# Designing a minibinder against 5-carboxymethyl-2-hydroxymuconate isomerase

The target is 5-carboxymethyl-2-hydroxymuconate isomerase from Micromonosporaceae.

Target sequence: MPQIVVSYSADLEAHLDRAGFARKLHESASPMINAKLQDFKTRFLPIGEYVIGTGEESDRLLHVDFGLLDGRTEEIRERVGELVLELLRESLAEDAPPPVHITVEVREMHRGSFRKHITG

Starting binder: SFEEAQRIAFEKAIAINKAKRGIIQGAKDQGYSKAEQREVKRKAEKTASELFKQVREALEAAQ

Folding the sequences together gives this model.
């Protein structure tokens, strides 16, 4: 039940292929972590106000929090982190104003407390 | 075994992504025009998508 949150500097919106990123990530991660395509949920949060370092530069951020139910190995989590970073680099246009700070964290979600319902 | 099928799927997914990245980067390294690079990327991504589908289907069949 991967819960994926993409936070990005709002003015990157024209430079980030969000739908393409989500599709590629779901397709490629599905066999890596043995999760069904329909179990992936990716959301995009444009950030209008943020500070990087001293705040004196026009730096931009792009961060993915990849939530993954606990029980996978460290190797799987590490490879997912690598995959996410590479897909972010592929999905960010080359003309995006530099520098863009691209970061990824793979976070374990607590399996015992996770709940899911899909309305009909 | 299903555990063995999961390991194979994991390794194949990594290999598919590596091959896709190599094709896309190769077009940039060879100095293709932006239009040519977009077409190479589109084709590489379509091929990768089809391969990921095959890996998912093989994993499902192994259950």

All structures described here are computed models, and the binding outcomes drawn from them are predictions, not measurements.

## Mutant 1

The starting binder changes Lys20 to Arg in helix 1 and Glu45 to Asp in helix 2. Lys20 forms a salt bridge with target Glu90. Glu45 packs and pairs with target Lys24 but also lies near the like charge of Glu90.

Predicted affinity rises, and this mutant becomes the running best. Arg20 keeps the bridge, while the shorter Asp45 leaves Lys24 and stays near Glu90. Binder Lys41 trades a hydrogen bond to the Glu90 backbone for packing and a salt bridge, so better charge pairing around Glu90 may explain the gain.

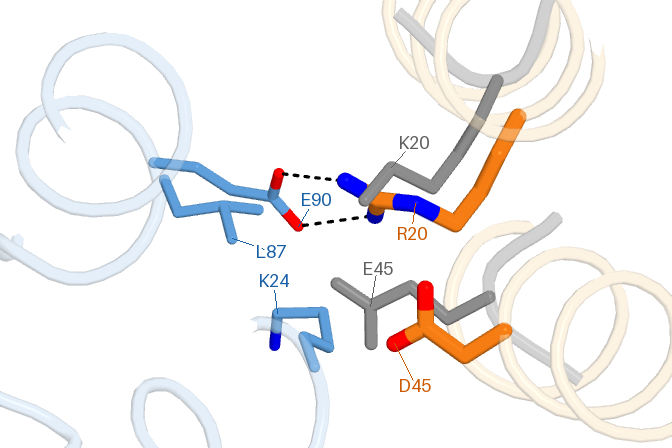
Lys20 to Arg and Glu45 to Asp, with old side chains gray, new ones orange, and target Lys24, Leu87 and Glu90 blue. Only one of the repeated predictions is pictured each time, with dashes for its possible hydrogen bonds; the text follows the consensus of the predictions, so the two can differ.

## Mutant 2

This mutant takes binder Phe2 to Trp and Asp45 to Met. Phe2, in the N-terminal loop, only grazes target Asn34, and Asp45 sits near target Glu90.

Predicted binding is greatly reduced relative to the running best. The binder cannot be placed reliably, so no contacts are available to explain the loss.

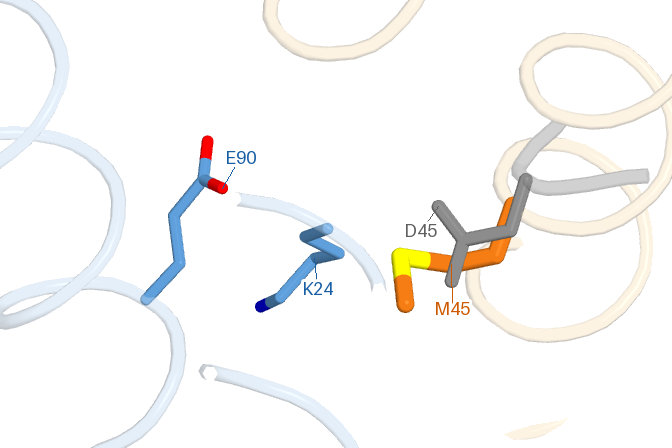
Asp45 to Met, beside target Lys24 and Glu90.

## Mutant 3

The binder changes are Arg21 to Glu in helix 1 and Ser49 to Leu in helix 2. Arg21 forms salt bridges with target Glu86 and Glu90 and hydrogen-bonds to the Glu86 backbone. Ser49 hydrogen-bonds to target Glu27.

Predicted affinity falls sharply. Glu21 puts a negative charge against Glu86, and Leu49 touches Glu27 without a hydrogen bond. Repulsion and lost polar contacts probably outweigh a new bridge from binder Arg56 to Glu27.

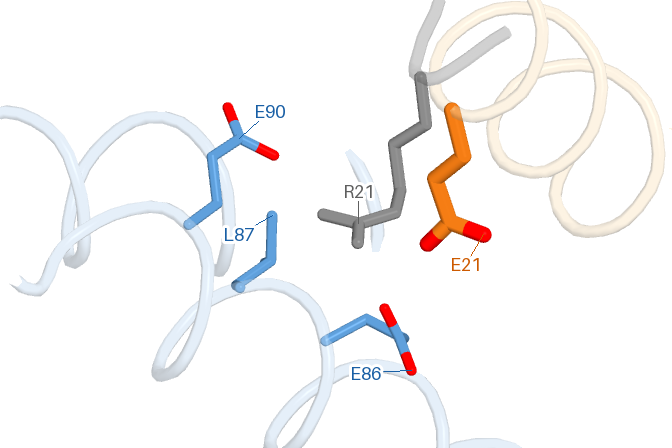
Arg21 to Glu, with target Glu86, Leu87 and Glu90.

## Mutant 4

Here the binder changes Phe10 to Gln and Asp45 to Ala. From helix 1, Phe10 rests against target Met32, Glu75, Ile76 and Arg79, while Asp45 neighbors target Glu90.

The result is a large fall in predicted affinity. Gln10 hydrogen-bonds to the Met32 backbone but leaves Glu75 and Arg79, and Ala45 scarcely reaches target Lys24. Binder Arg7 and Lys28 lose their bridges to target Glu75 and Glu94. A polar amide is likely a poor substitute for nonpolar packing at position 10.

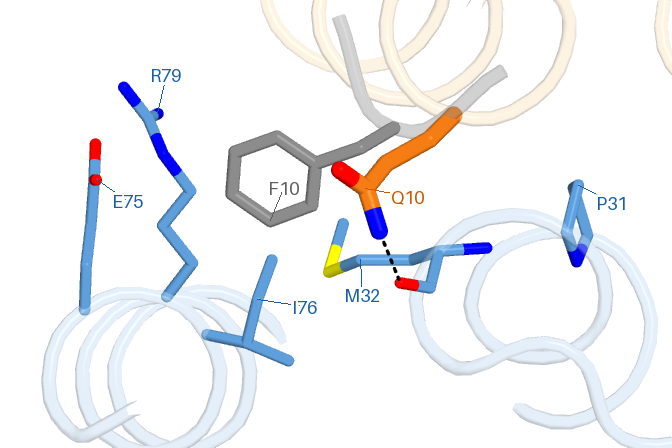
Phe10 to Gln, among target Met32, Glu75, Ile76 and Arg79.

## Mutant 5

Binder helix 1 receives Arg7 to Val and Ala9 to Phe. Arg7 forms a salt bridge with target Glu75, and Ala9 just brushes target Pro31.

Predicted binding is much reduced. Val7 makes no stable contact, Phe9 still only brushes Pro31, and binder Phe10 leaves Glu75. Binder Asp45 gains a bridge to target Lys24, but binder Lys41 loses its own to target Glu90. The changes appear to sacrifice charge pairing without adding useful packing.

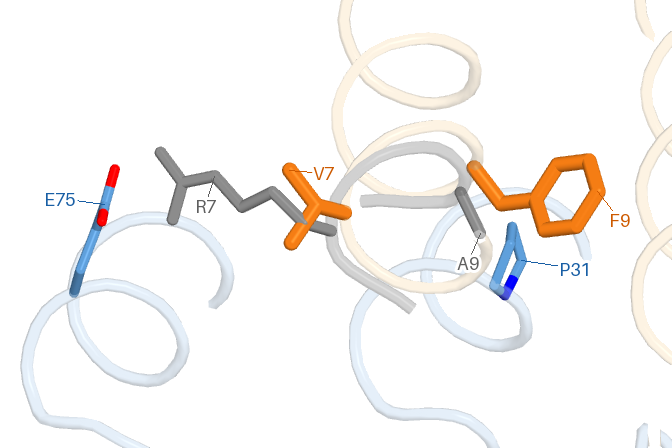
Arg7 to Val and Ala9 to Phe, with target Pro31 and Glu75.

## Mutant 6

Phe10 to Met is combined with Arg20 to Tyr in the binder. Phe10 covers the patch around target Met32, and Arg20 pairs with target Glu90.

Predicted affinity falls steeply, and no dependable model of the complex emerges. Tyrosine cannot form the salt bridge, which is a plausible cause, although the flexible methionine may contribute.

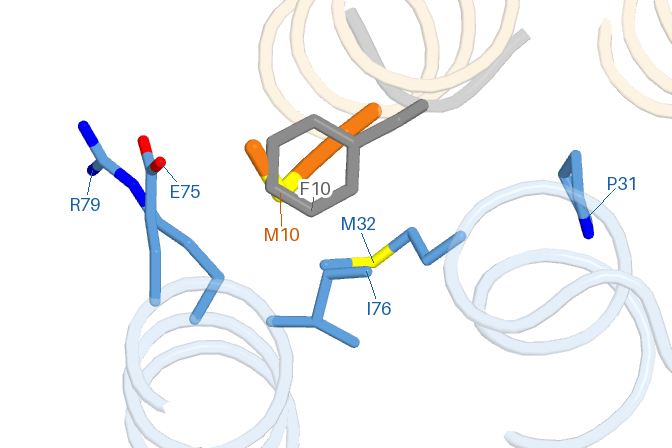
Phe10 to Met, near target Met32, Glu75, Ile76 and Arg79.

## Mutant 7

The binder changes Asn17 to Thr and Asp45 to Met. Asn17, in helix 1, hydrogen-bonds to target Glu86, while Asp45 lies close to target Glu90.

Predicted binding is strongly reduced, and the binder's placement is uncertain. Threonine may be too short to reach Glu86, but Met45, shared with mutant 2, could equally be responsible.

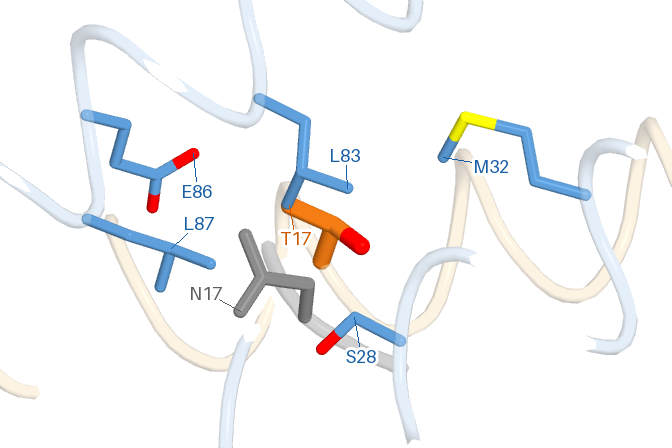
Asn17 to Thr, with target Leu83, Glu86 and Leu87.

## Mutant 8

This binder carries Arg21 to Leu and Phe52 to Tyr. Arg21 bridges to target Glu86 and Glu90, and Phe52, in helix 2, lies against target Glu27 and Ser28.

Predicted binding is improved, and both changes enter the running best. Leu21 packs against Glu86 and Glu90, Tyr52 keeps the ring's contacts, and binder Asn17 now also touches target Leu83. Leucine may suit the glutamates' nonpolar stems, and tyrosine its polar neighbors, but their contributions cannot be separated.

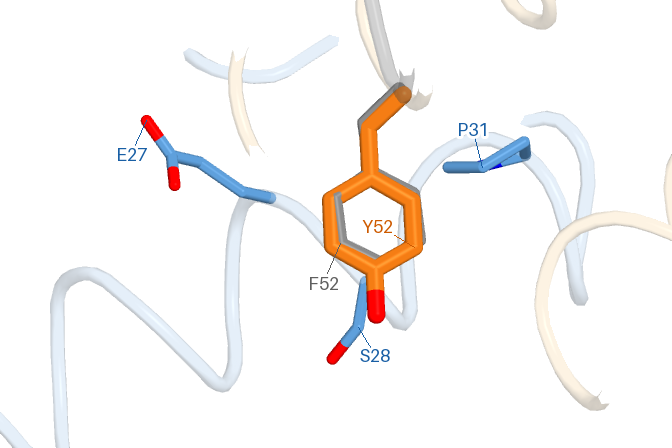
Phe52 to Tyr, beside target Glu27, Ser28 and Pro31.

## Mutant 9

Binder helix 2 receives Tyr52 to Lys and Val55 to Met. Tyr52 contacts target Glu27 and Ser28, and Val55 sits against target Pro31.

Predicted affinity falls far below that of the running best, with no trustworthy binding geometry. Lysine may be unable to replace a flat ring despite the nearby acid, or methionine may crowd Pro31.

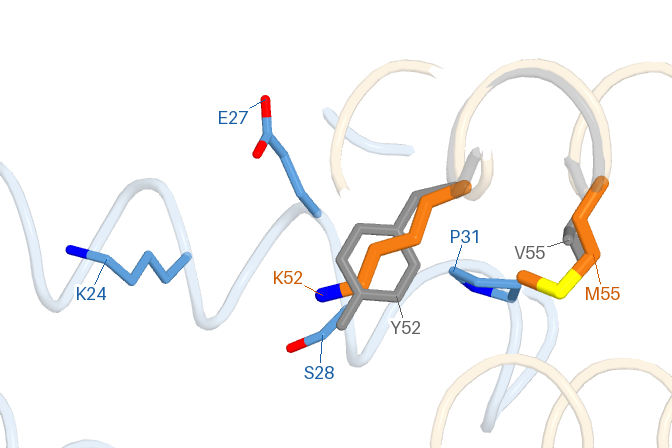
Tyr52 to Lys and Val55 to Met, overlaid on the earlier design's pose, with target Glu27, Ser28 and Pro31.

## Mutant 10

The binder changes are Arg20 to Pro and Tyr52 to Met. Arg20 pairs with target Glu90 and now also touches the like-charged target Lys24. Tyr52 lies over target Glu27 and Ser28.

A large fall in predicted affinity follows, and the modeled complex is unreliable. Proline cannot form the bridge and probably distorts helix 1, since it lacks a backbone amide hydrogen. Losing the ring may add to the cost.

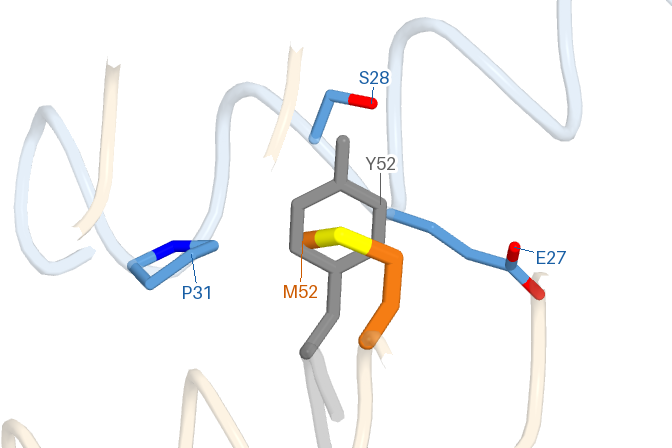
Tyr52 to Met, near target Glu27, Ser28 and Pro31.

## Mutant 11

Phe10 to Ile accompanies Arg20 to Pro in the binder. Phe10 spans target Met32, Glu75, Ile76 and Arg79, and Arg20 bridges to target Glu90.

Predicted binding is severely reduced, without a well-defined complex. The proline is again a likely cause, so the result says little about isoleucine itself.

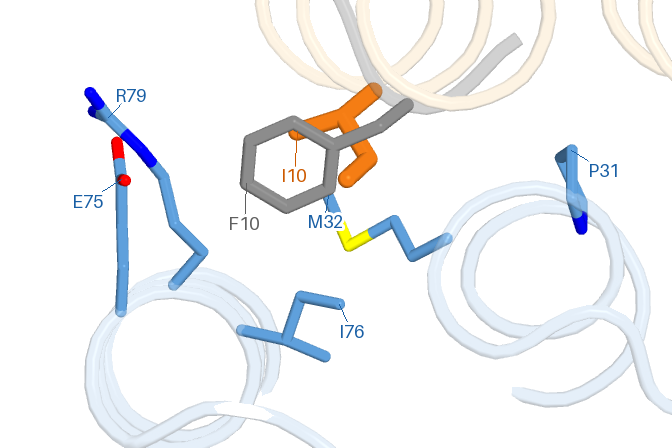
Phe10 to Ile, among target Met32, Glu75, Ile76 and Arg79.

## Mutant 12

This mutant takes binder Phe10 to Leu and Arg56 to Phe. Phe10 occupies the target's Met32 patch, while Arg56, in helix 2, touches target Ser30, Pro31 and Leu37.

Predicted affinity rises, making this the running best. Leu10 gives up target Ile76 but keeps Met32, Glu75 and Arg79. Phe56 covers Pro31 and the target loop of Asn34, Ala35 and Lys36, and binder Tyr52 now reaches Pro31. Aromatic packing there plausibly helps, although neither change is tested alone.

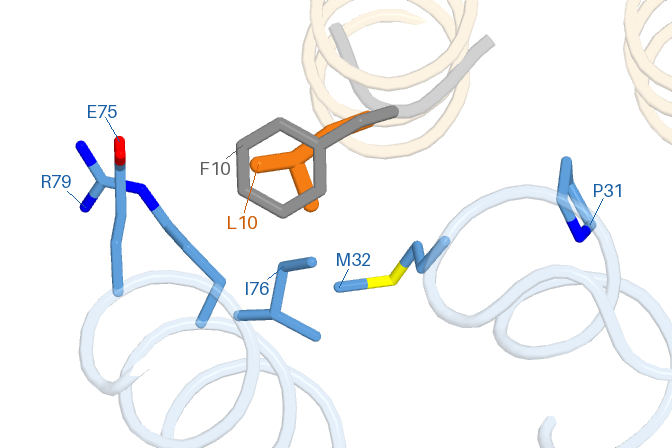
Phe10 to Leu, with target Met32, Glu75, Ile76 and Arg79.

## Mutant 13

The binder changes Leu10 to Phe and Arg20 to Ser. Leu10 contacts target Met32, Glu75 and Arg79, and Arg20 pairs with target Glu90.

Predicted binding is greatly reduced. Phe10 regains target Ile76 and binder Asp45 bridges to target Lys24, but Ser20 has no lasting contact. Because earlier running bests accommodate Phe10, losing the Arg20 bridge is the likelier cause.

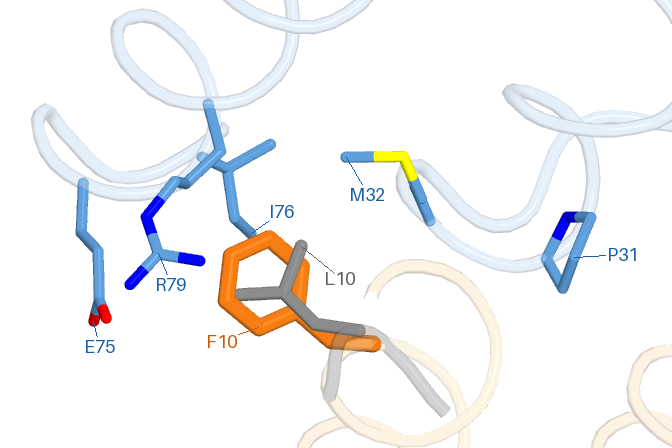
Leu10 to Phe, beside target Met32, Glu75, Ile76 and Arg79.

## Mutant 14

Binder helix 1 receives Leu10 to Gln and Ala13 to Gly. Leu10 rests on target Met32, Glu75 and Arg79, and Ala13 on target Pro31 and Met32.

Predicted affinity falls steeply. Gln10 keeps only Met32, hydrogen-bonding to its backbone, and Gly13 hardly reaches Pro31. Binder Leu21 and Gln63 lose contacts with target Glu90 and Asn34, respectively. Reduced nonpolar packing probably matters, and glycine may also loosen the helix.

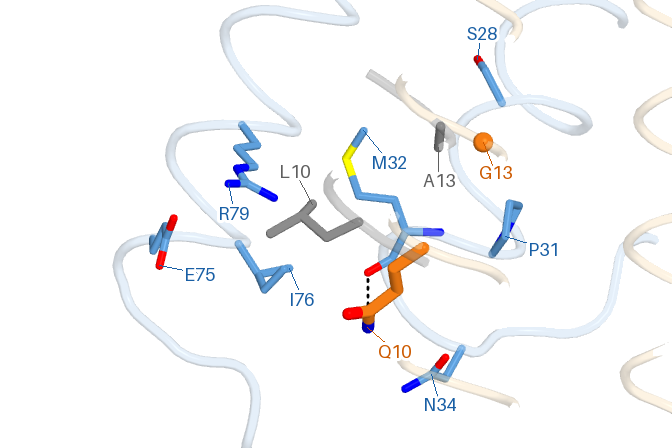
Leu10 to Gln and Ala13 to Gly, with target Pro31, Met32, Glu75 and Arg79.

## Mutant 15

The binder carries Asn17 to Val and Tyr52 to Arg. Asn17 touches target Leu83 and hydrogen-bonds to target Glu86, while Tyr52 covers target Glu27, Ser28 and Pro31.

Predicted binding is much reduced, and the binder finds no convincing position. Valine's side chain cannot hydrogen-bond and arginine lacks an aromatic ring, so either could be the cause.

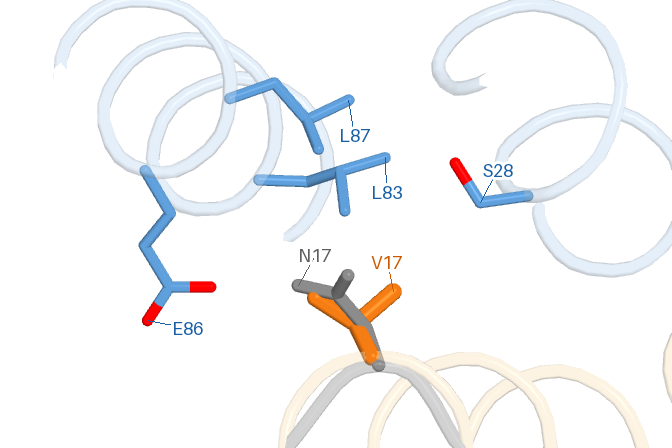
Asn17 to Val, overlaid on the earlier design's pose, with target Leu83, Glu86 and Leu87.

## Mutant 16

The binder changes are Ala13 to Val and Leu21 to Tyr. Ala13 fits against target Pro31 and Met32, and Leu21 against target Glu90.

Predicted affinity falls sharply. Val13 keeps only Pro31, and Tyr21 rests on target Glu86. Binder Asn17 loses target Leu83 and Glu86, and binder Tyr52 leaves Pro31. The bulkier side chains may lever their neighbors off the surface.

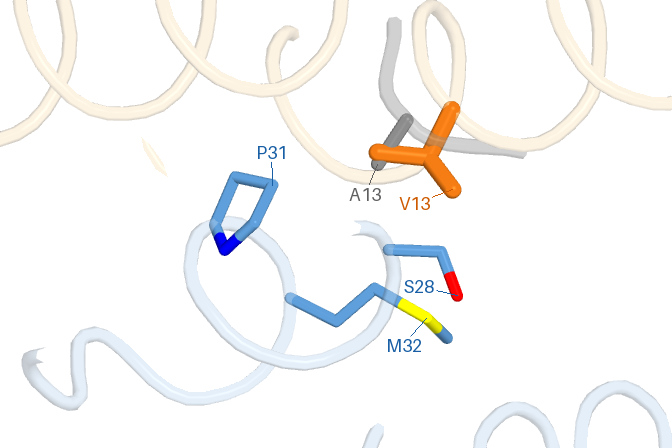
Ala13 to Val, near target Ser28, Pro31 and Met32.

## What the target wants from a binder

The best design overall is mutant 12, which carries Phe10 to Leu, Lys20 to Arg, Arg21 to Leu, Glu45 to Asp, Phe52 to Tyr and Arg56 to Phe. Its predicted binding is greatly improved over the start, and its interface is modeled with confidence.

Final binder: SFEEAQRIALEKAIAINKARLGIIQGAKDQGYSKAEQREVKRKADKTASELYKQVFEALEAAQ

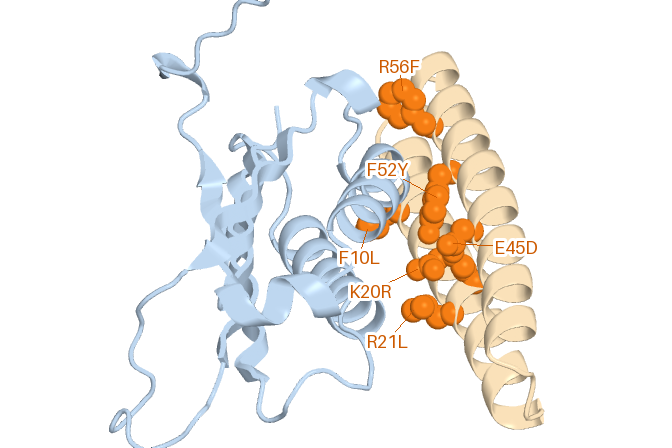
The final complex, with the target pale blue, the binder pale orange and side chains that differ from the start as orange spheres.

The predictions favor close packing around target Pro31 and Met32. The binder supplies this with leucine or phenylalanine at position 10, a small alanine at 13, valine at 55, and aromatic rings at 52 and 56. Binder Ile14 and Leu59 extend the packing to target Arg79 and Asn34.

They also favor polar partners for the target's glutamates. Binder Arg7 pairs with Glu75, binder Arg20 and Lys41 with Glu90, and binder Lys28 with Glu94, while binder Asn17 and Ser49 hydrogen-bond to Glu86 and Glu27. Not every bridge appears necessary, since leucine serves at position 21 and the best design has none from position 45 to target Lys24.

The predictions disfavor glutamine at binder position 10, glycine or valine at 13, glutamate or tyrosine at 21, and methionine at 45. They likewise disfavor losing the positive charge at 7 or 20, the hydrogen bond at 17 or 49, or the ring at 52. Because every mutant combines two changes, these preferences for individual positions remain inferences.